# Fitting a minibinder to thymidylate kinase

Let's begin with the surface the binder covers: a patch of helices and loops on thymidylate kinase from Bifidobacterium longum subsp. infantis. The patch is rich in leucine and alanine, with polar and charged side chains among them. Our 63-residue minibinder lays two helices and a loop across it. All the structures and binding outcomes we discuss are computed, and none has been measured.

The target sequence: MSGLFVSFEGVDGVGKTTQVERLRAYLEAQGRTVVVTREPGGTVLGKAIRQLLLHGVDGGAVDIAPRAEALLFAADRAQHVAETIRPALERGEVVITDRYLDSSLAYQAGGRELTPEEIRSLSMWATNNLLPDRTYLLDMDPALSHNRLEHAEDRMESAGSDFQSRTRQAFLDLAAAEPNRFHVIDASQSIEQVWSAIEADIQTLLRDNVADVDTVMARSGASTGAVTMGGVR

The starting binder: QSSPFDGIEASEADLRVIQGYIDIFNAMADDPASVSKEMREAARQNASLLQKLHDLFARRRAQ

The two are predicted to dock like this:
């Protein structure tokens, strides 16, 4: 069995954690070994970078330049891929990550400092061009996702309805540009309806996983010369 | 509590990883032929920040 790389994207409060756990359980029931991870903070370096971005070194308001911030997210991603994601894929395991490079494009690109092209180029360089086989975009009106958060501390994630709406649109634009990789799901539906959409789609991906061995091996950096073409044993 | 990093334990291998990214950012900061001024400044800031983290974790391991 070839490795399978799946990411979940969307604004906060759309139910990503619930669906990630359901997908993990489903895939484990299918006999797959599953690595569930996240960005930022999927490695020791990533955890340190996350704290640095949130609090600065001494808890002060460190004025980290937008490009420095983008570089730190790229470093977190580079190490996450090198230490966790690629090794798991090379073992034939499934990796499910809560956020990946699309989050940087949606949250960091735009404004006066950074273009989508700069962020994309940086992330593709940092990951040696590793993209998920599927990206599940859980899409919901920010007003509805805010209600699901239910806690005052989550108001940081909703720090302006305009920002949340622009971020949502950025995710939808990314999905429109890569319709074969993205699967957009209406997250305002029930947990069961959202899961049903993911289950139906992952089944097609598992079927195609055997048929697309050469593509997966090239993305994982493994040699194509010794590929066990699963259909022959 | 004096540090947001208190919940993070860094092994000797983790210190080598952090040092590797310090080296990358310093290399970027020193490459005006390939890296814009703004990106060199950003890399220099990150090398400095990661150096502080490296030294913090190294001190904790020595204790």
């Amino acid at each position: 069995m070839s490795g399978l790389f799946v990411s979940f994207e969307g604004v906060d409060g759309v139910g990503k954690t619930t669906q990630v756990e359901r997908l993990r359980a489903y895939l484990e029931a299918q006999g797959r070994t599953v690595v569930v991870t996240r960005e930022p903070g999927g490695t020791v370096l990533g955890k340190a970078i996350r704290q640095l971005l949130l609090h600065g070194v001494d808890g002060g308001a460190v004025d980290i330049a937008p490009r420095a911030e983008a570089l730190l997210f790229a470093a977190d991603r580079a190490q996450h891929v090198a230490e966790t994601i690629r090794p798991a894929l090379e073992r034939g395991e499934v990796v499910i990550t809560d956020r990946y490079l699309d989050s940087s494009l949606a949250y960091q690109a735009g404004g006066r400092e950074l273009t989508p092209e700069e962020i994309r180029s940086l992330s593709m360089w940092a990951t040696n061009n590793l993209l998920p086989d599927r990206t599940y975009l859980l899409d919901m009106d920010p007003a509805l996702s805010h209600n699901r958060l239910e806690h005052a501390e989550d108001r940081m994630e909703s720090a302006g309805s305009d920002f949340q709406s622009r971020t949502r649109q950025a995710f939808l634009d990314l999905a429109a540009a890569e319709p074969n990789r993205f699967h957009v799901i209406d997250a305002s539906q029930s947990i069961e309806q959202v899961w049903s959409a993911i289950e139906a789609d992952i089944q097609t991906l598992l079927r195609d996983n055997v048929a697309d061995v050469d593509t997966v091996m090239a993305r994982s950096g493994a040699s194509t010369g010794a590929v066990t073409m699963g259909g022959v044993r | 509590q004096s540090s947001p990093f208190d919940g993070i334990e860094a092994s000797e291998a983790d210190l080598r990883v952090i040092q590797g990214y310090i080296d990358i950012f310093n290399a970027m900061a020193d490459d005006p032929a390939s890296v814009s001024k703004e990106m060199r400044e950003a890399a220099r800031q990150n090398a400095s920040l990661l150096q502080k983290l490296h030294d913090l974790f190294a001190r904790r391991r020595a204790q």

We build each mutant from the best design so far, which I call the template, and compare it with that design. Mutations are always in the binder.

## D14F

D14F is worth a look, because it impairs predicted binding. In the binder's first helix, D14 rests against target V44. Phenylalanine keeps that contact and also reaches target L45, but binder V17 loses L45, and contacts shift both ways farther off. The ring may simply displace a neighbor that already does the job. We keep D14.

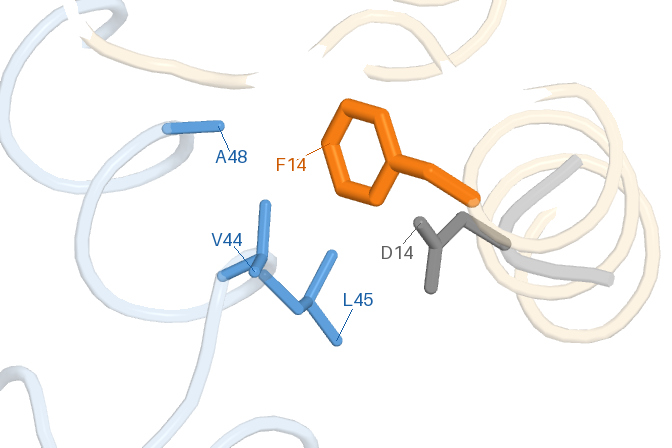
D14F beside target V44, L45 and A48, with the old side chain gray, the new one orange and target residues blue. The close-ups each come from a single predicted structure, whose polar contacts are dashed; the text counts only contacts that most of the models share.

## Y21Q

With Y21Q, the binder is predicted to hold the target more tightly. Y21, also in the first helix, lies against target L45, A75, A78 and Q79 and hydrogen-bonds to Q79. Glutamine retains only A75 in this model, so the contacts don't explain the gain. Perhaps a slimmer, flexible side chain lets the helix settle more comfortably. This mutant becomes our template.

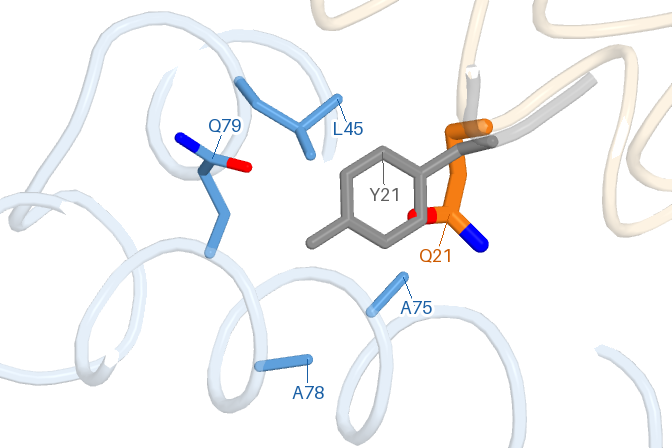
Y21Q with target L45, A75, A78 and Q79.

## M39F

Computed binding by the M39F mutant surpasses that of the template. We are now in the second helix, where methionine meets target R67 and L71. Phenylalanine keeps both and adds V232, near the end of the target chain. A broad, rigid ring plausibly covers the leucine and the arginine's hydrocarbon stem better. We carry F39 forward.

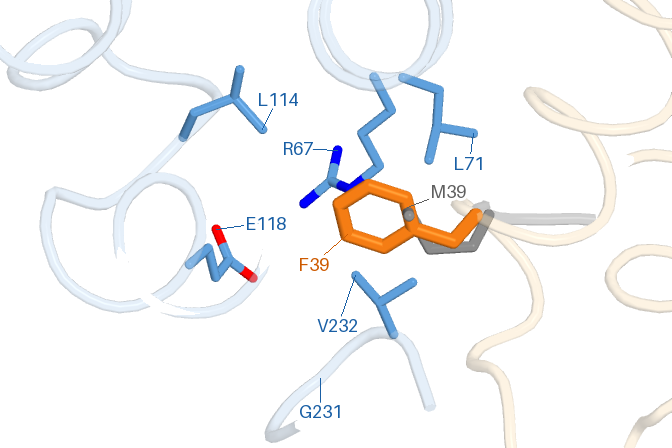
M39F among target R67, L71, L114, E118, G231 and V232.

## N46A

According to the calculations, N46A severely compromises binding. N46, in the second helix, nestles against target A68 and L72 and hydrogen-bonds to the A68 backbone. Alanine keeps only L72, while binder Q21 and M28 lose target A75 and L71, respectively. In this setting, the asparagine seems to help seat the binder, and it stays.

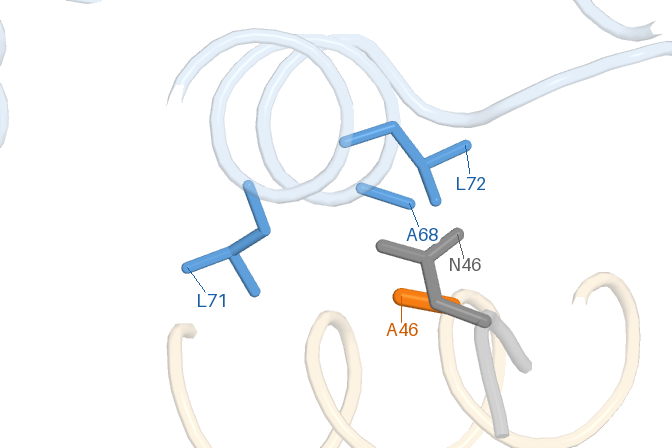
N46A next to target A68, L71 and L72.

## F39M, A42G and N46A

The bottom line on F39M, A42G and N46A together: predicted binding is about unchanged. M39 gives up target V232. Binder A42 sits against target R67 and A68, which glycine only grazes. Yet A46 now touches both A68 and L72 on the target, though without the hydrogen bond.

Why is N46A tolerated here? Removing a methyl group one turn away may let the helix sit closer, but position 39 changes too, so we can't credit glycine alone. The template stands.

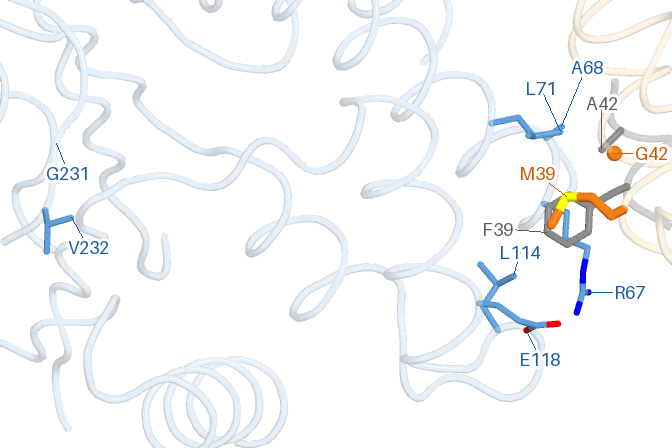
F39M and A42G, with target residues including R67, A68, L71 and V232.

## V35Q

Here we have the binder carrying V35Q, which falls far short of the template in modelled binding. V35 lies in the loop between the helices and just brushes target V232; glutamine finds no lasting partner. Elsewhere, binder Q21, M28 and E38 lose target A75, L71 and R67, respectively, although other contacts form. Valine may matter by positioning the helices, so a residue at the edge can still count. We keep V35.

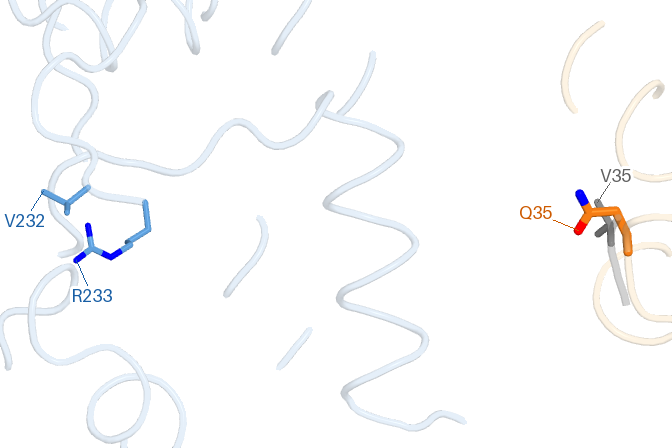
V35Q with target V232 and R233.

## Q21Y, D31N and E41R

The combination of Q21Y, D31N and E41R is worth a look, because it greatly impairs predicted binding. Tyrosine recovers target A78 and Q79, hydrogen bonds included. Binder positions 31, in the loop, and 41, in the second helix, have no stable target partner before or after. The result fits the earlier preference for Q21, but the other mutations make the binder more positive, and we can't separate the effects. None is kept.

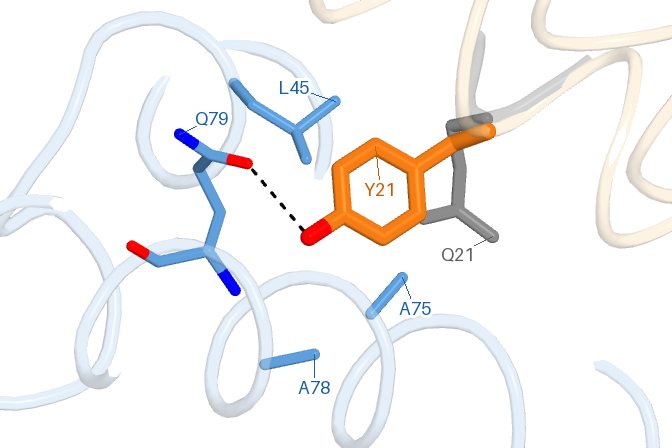
Q21Y with target L45, A75, A78 and Q79.

## F5Y, I24E and A42G

With F5Y, I24E and A42G, the binder is expected to bind slightly more tightly. In the binder's opening loop, F5 leans on target Q51 and L52. Tyrosine contacts target Q51 and V57 and hydrogen-bonds to the backbone of L52 and G56, a natural role for its added hydroxyl. Position 24 has no firm target contact either way, and G42 only skims target A68 and L71.

The small gain could reflect the new hydrogen bonds or the extra room at 42, but no mutation is isolated. All three enter the template.

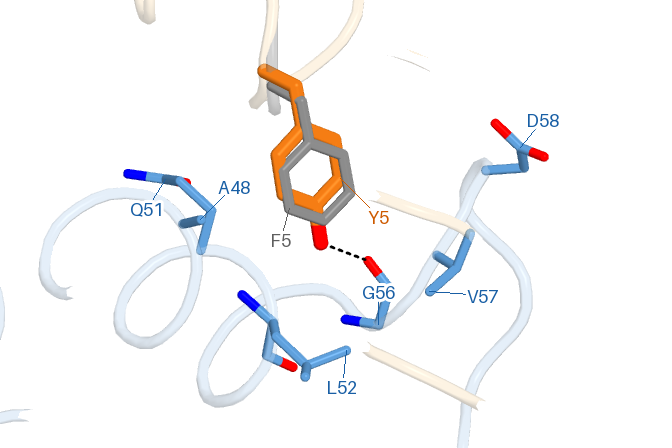
F5Y among target A48, Q51, L52, G56, V57 and D58.

## F39M, G42T and N46D

Computed binding by the mutant with F39M, G42T and N46D trails far behind that of the template. In the template, F39 covers target R67, L71 and L122, while G42 and N46 face target A68. The mutant can't be placed reliably, so we have no new contacts to read. A branched threonine may crowd the helix, and aspartate lacks asparagine's side-chain hydrogen-bond donor, but these are inferences. We discard the set.

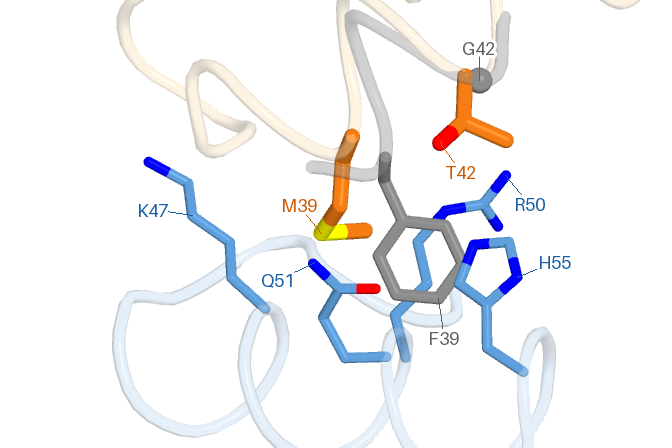
F39M and G42T, with the old binder laid onto the new pose beside target K47, R50, Q51 and H55.

## N46F

By the calculations, N46F badly compromises binding. The ring reaches target L71, L72 and A75, but gives up A68 and its backbone hydrogen bond. In the first helix, binder V17 and Q21 lose target L45 as I18 picks it up, and Q21 also loses A75. Extra hydrophobic bulk seems a poor trade for a compact polar fit. N46 stays.

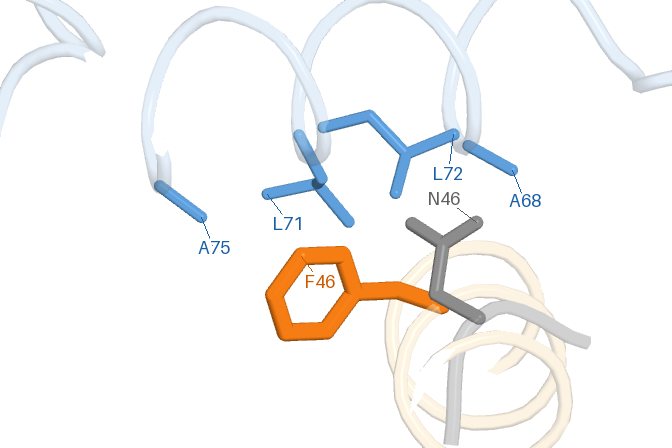
N46F with target A68, L71, L72 and A75.

## E38D

The bottom line on E38D: modelled binding is essentially unaffected. E38, in the second helix, lies alongside target R67, and the shorter aspartate keeps that contact while forming a salt bridge. Ion pairs often gain little once the cost of shedding water is paid, which may be the case here. The template keeps E38.

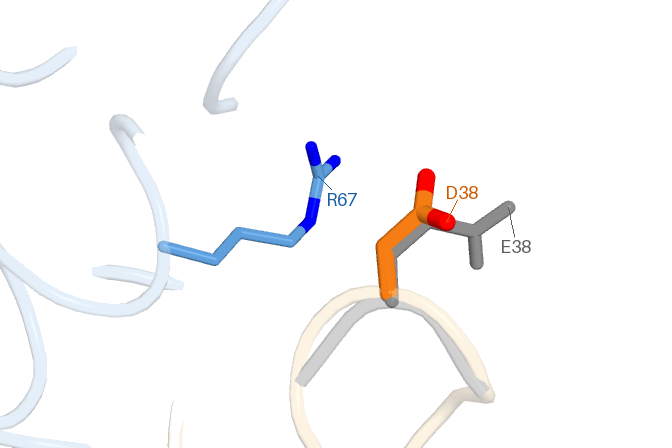
E38D beside target R67.

## I8M, E38Y and G42M

Now take the binder carrying I8M, E38Y and G42M, which underperforms the template in predicted binding by a wide margin. Beforehand, I8 in the opening loop touches target K47, E38 touches target R67, and G42 sits near target A68 and L71. Afterward, there is no trustworthy arrangement of the complex to inspect. Bulk at 42 is a suspect, though either other mutation could contribute. We keep none of them.

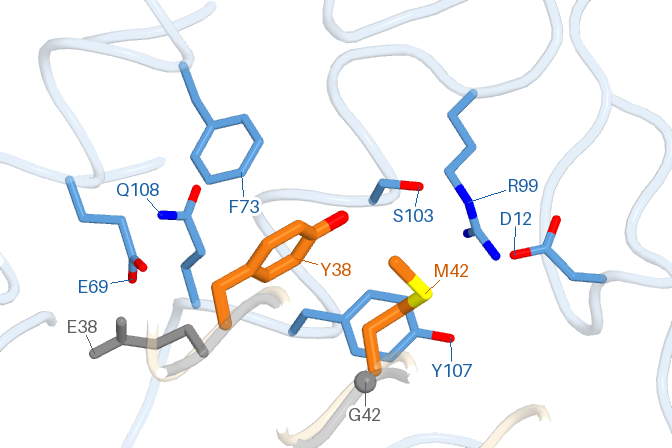
E38Y and G42M, with the old binder laid onto the new pose among target residues including E69, F73, R99 and Y107.

## G42F

G42F is worth a look, because it sharply impairs predicted binding. Where glycine makes only glancing contact, phenylalanine presses against target A65, R67 and A68. Some contacts appear elsewhere, but binder E38 loses target R67, M28 loses L71 and Q21 loses A75. This single mutation supports the idea that bulk at 42 pushes the binder out of its seat. Glycine stays.

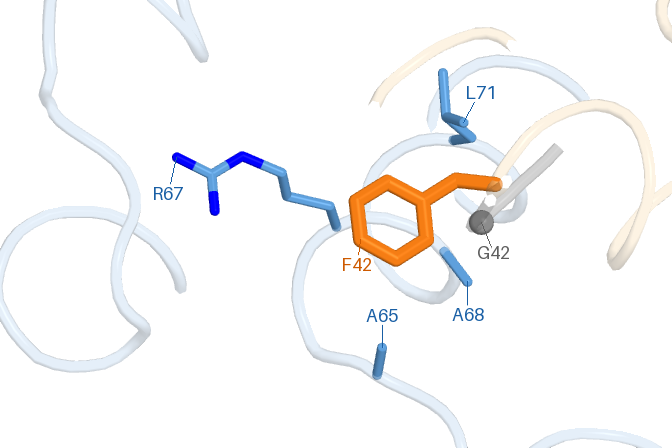
G42F with target A65, R67, A68 and L71.

## F25V

With F25V, the binder is predicted to bind much less tightly. F25 extends from the first helix onto target L71 and A75. Valine scarcely reaches L71, and nearby binder M28 loses that leucine too. A short, branched side chain probably can't span the gap that the ring fills. We keep F25.

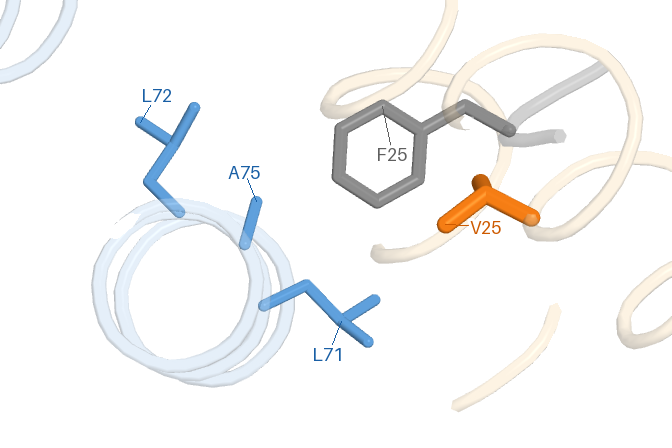
F25V with target L71, L72 and A75.

## The design with F5Y, Y21Q, I24E, M39F and A42G

Our best design carries these five mutations. Its predicted binding is far better than that of the starting binder, and its interface is modelled with confidence.

Its sequence: QSSPYDGIEASEADLRVIQGQIDEFNAMADDPASVSKEFREGARQNASLLQKLHDLFARRRAQ

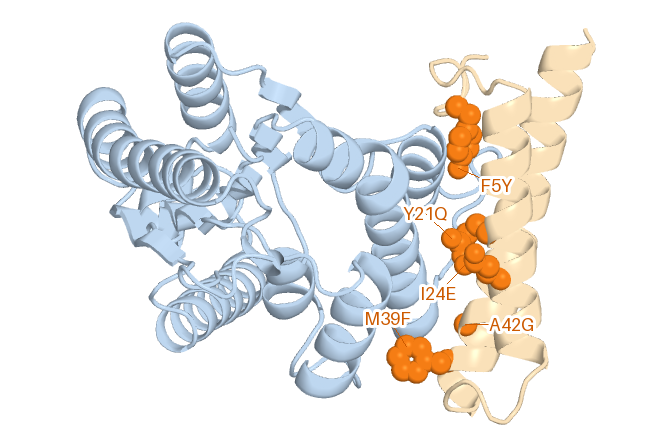
The whole final complex, with the target pale blue, the binder pale orange and side chains that differ from the start as orange spheres.

So what does this target want? The predictions favor aromatic rings at binder positions 25 and 39, around target L71. Binder V17, L49, L53 and F57 supply further hydrophobic contact, though we haven't tested alternatives there. They also favor glutamine over tyrosine at 21, valine over glutamine at 35, and asparagine at 46, bonded to the target's A68 backbone. Tyrosine at 5 reaches the target backbone as well, but its support comes only from a slight, shared gain.

Above all, the predictions favor matching size to space. Keep position 42 as small as glycine or alanine, avoid phenylalanine at 14 and 46, and avoid shrinking 25. And be wary of choosing a side chain just because it adds a contact: on this surface, an extra hydrogen bond or salt bridge need not improve predicted binding.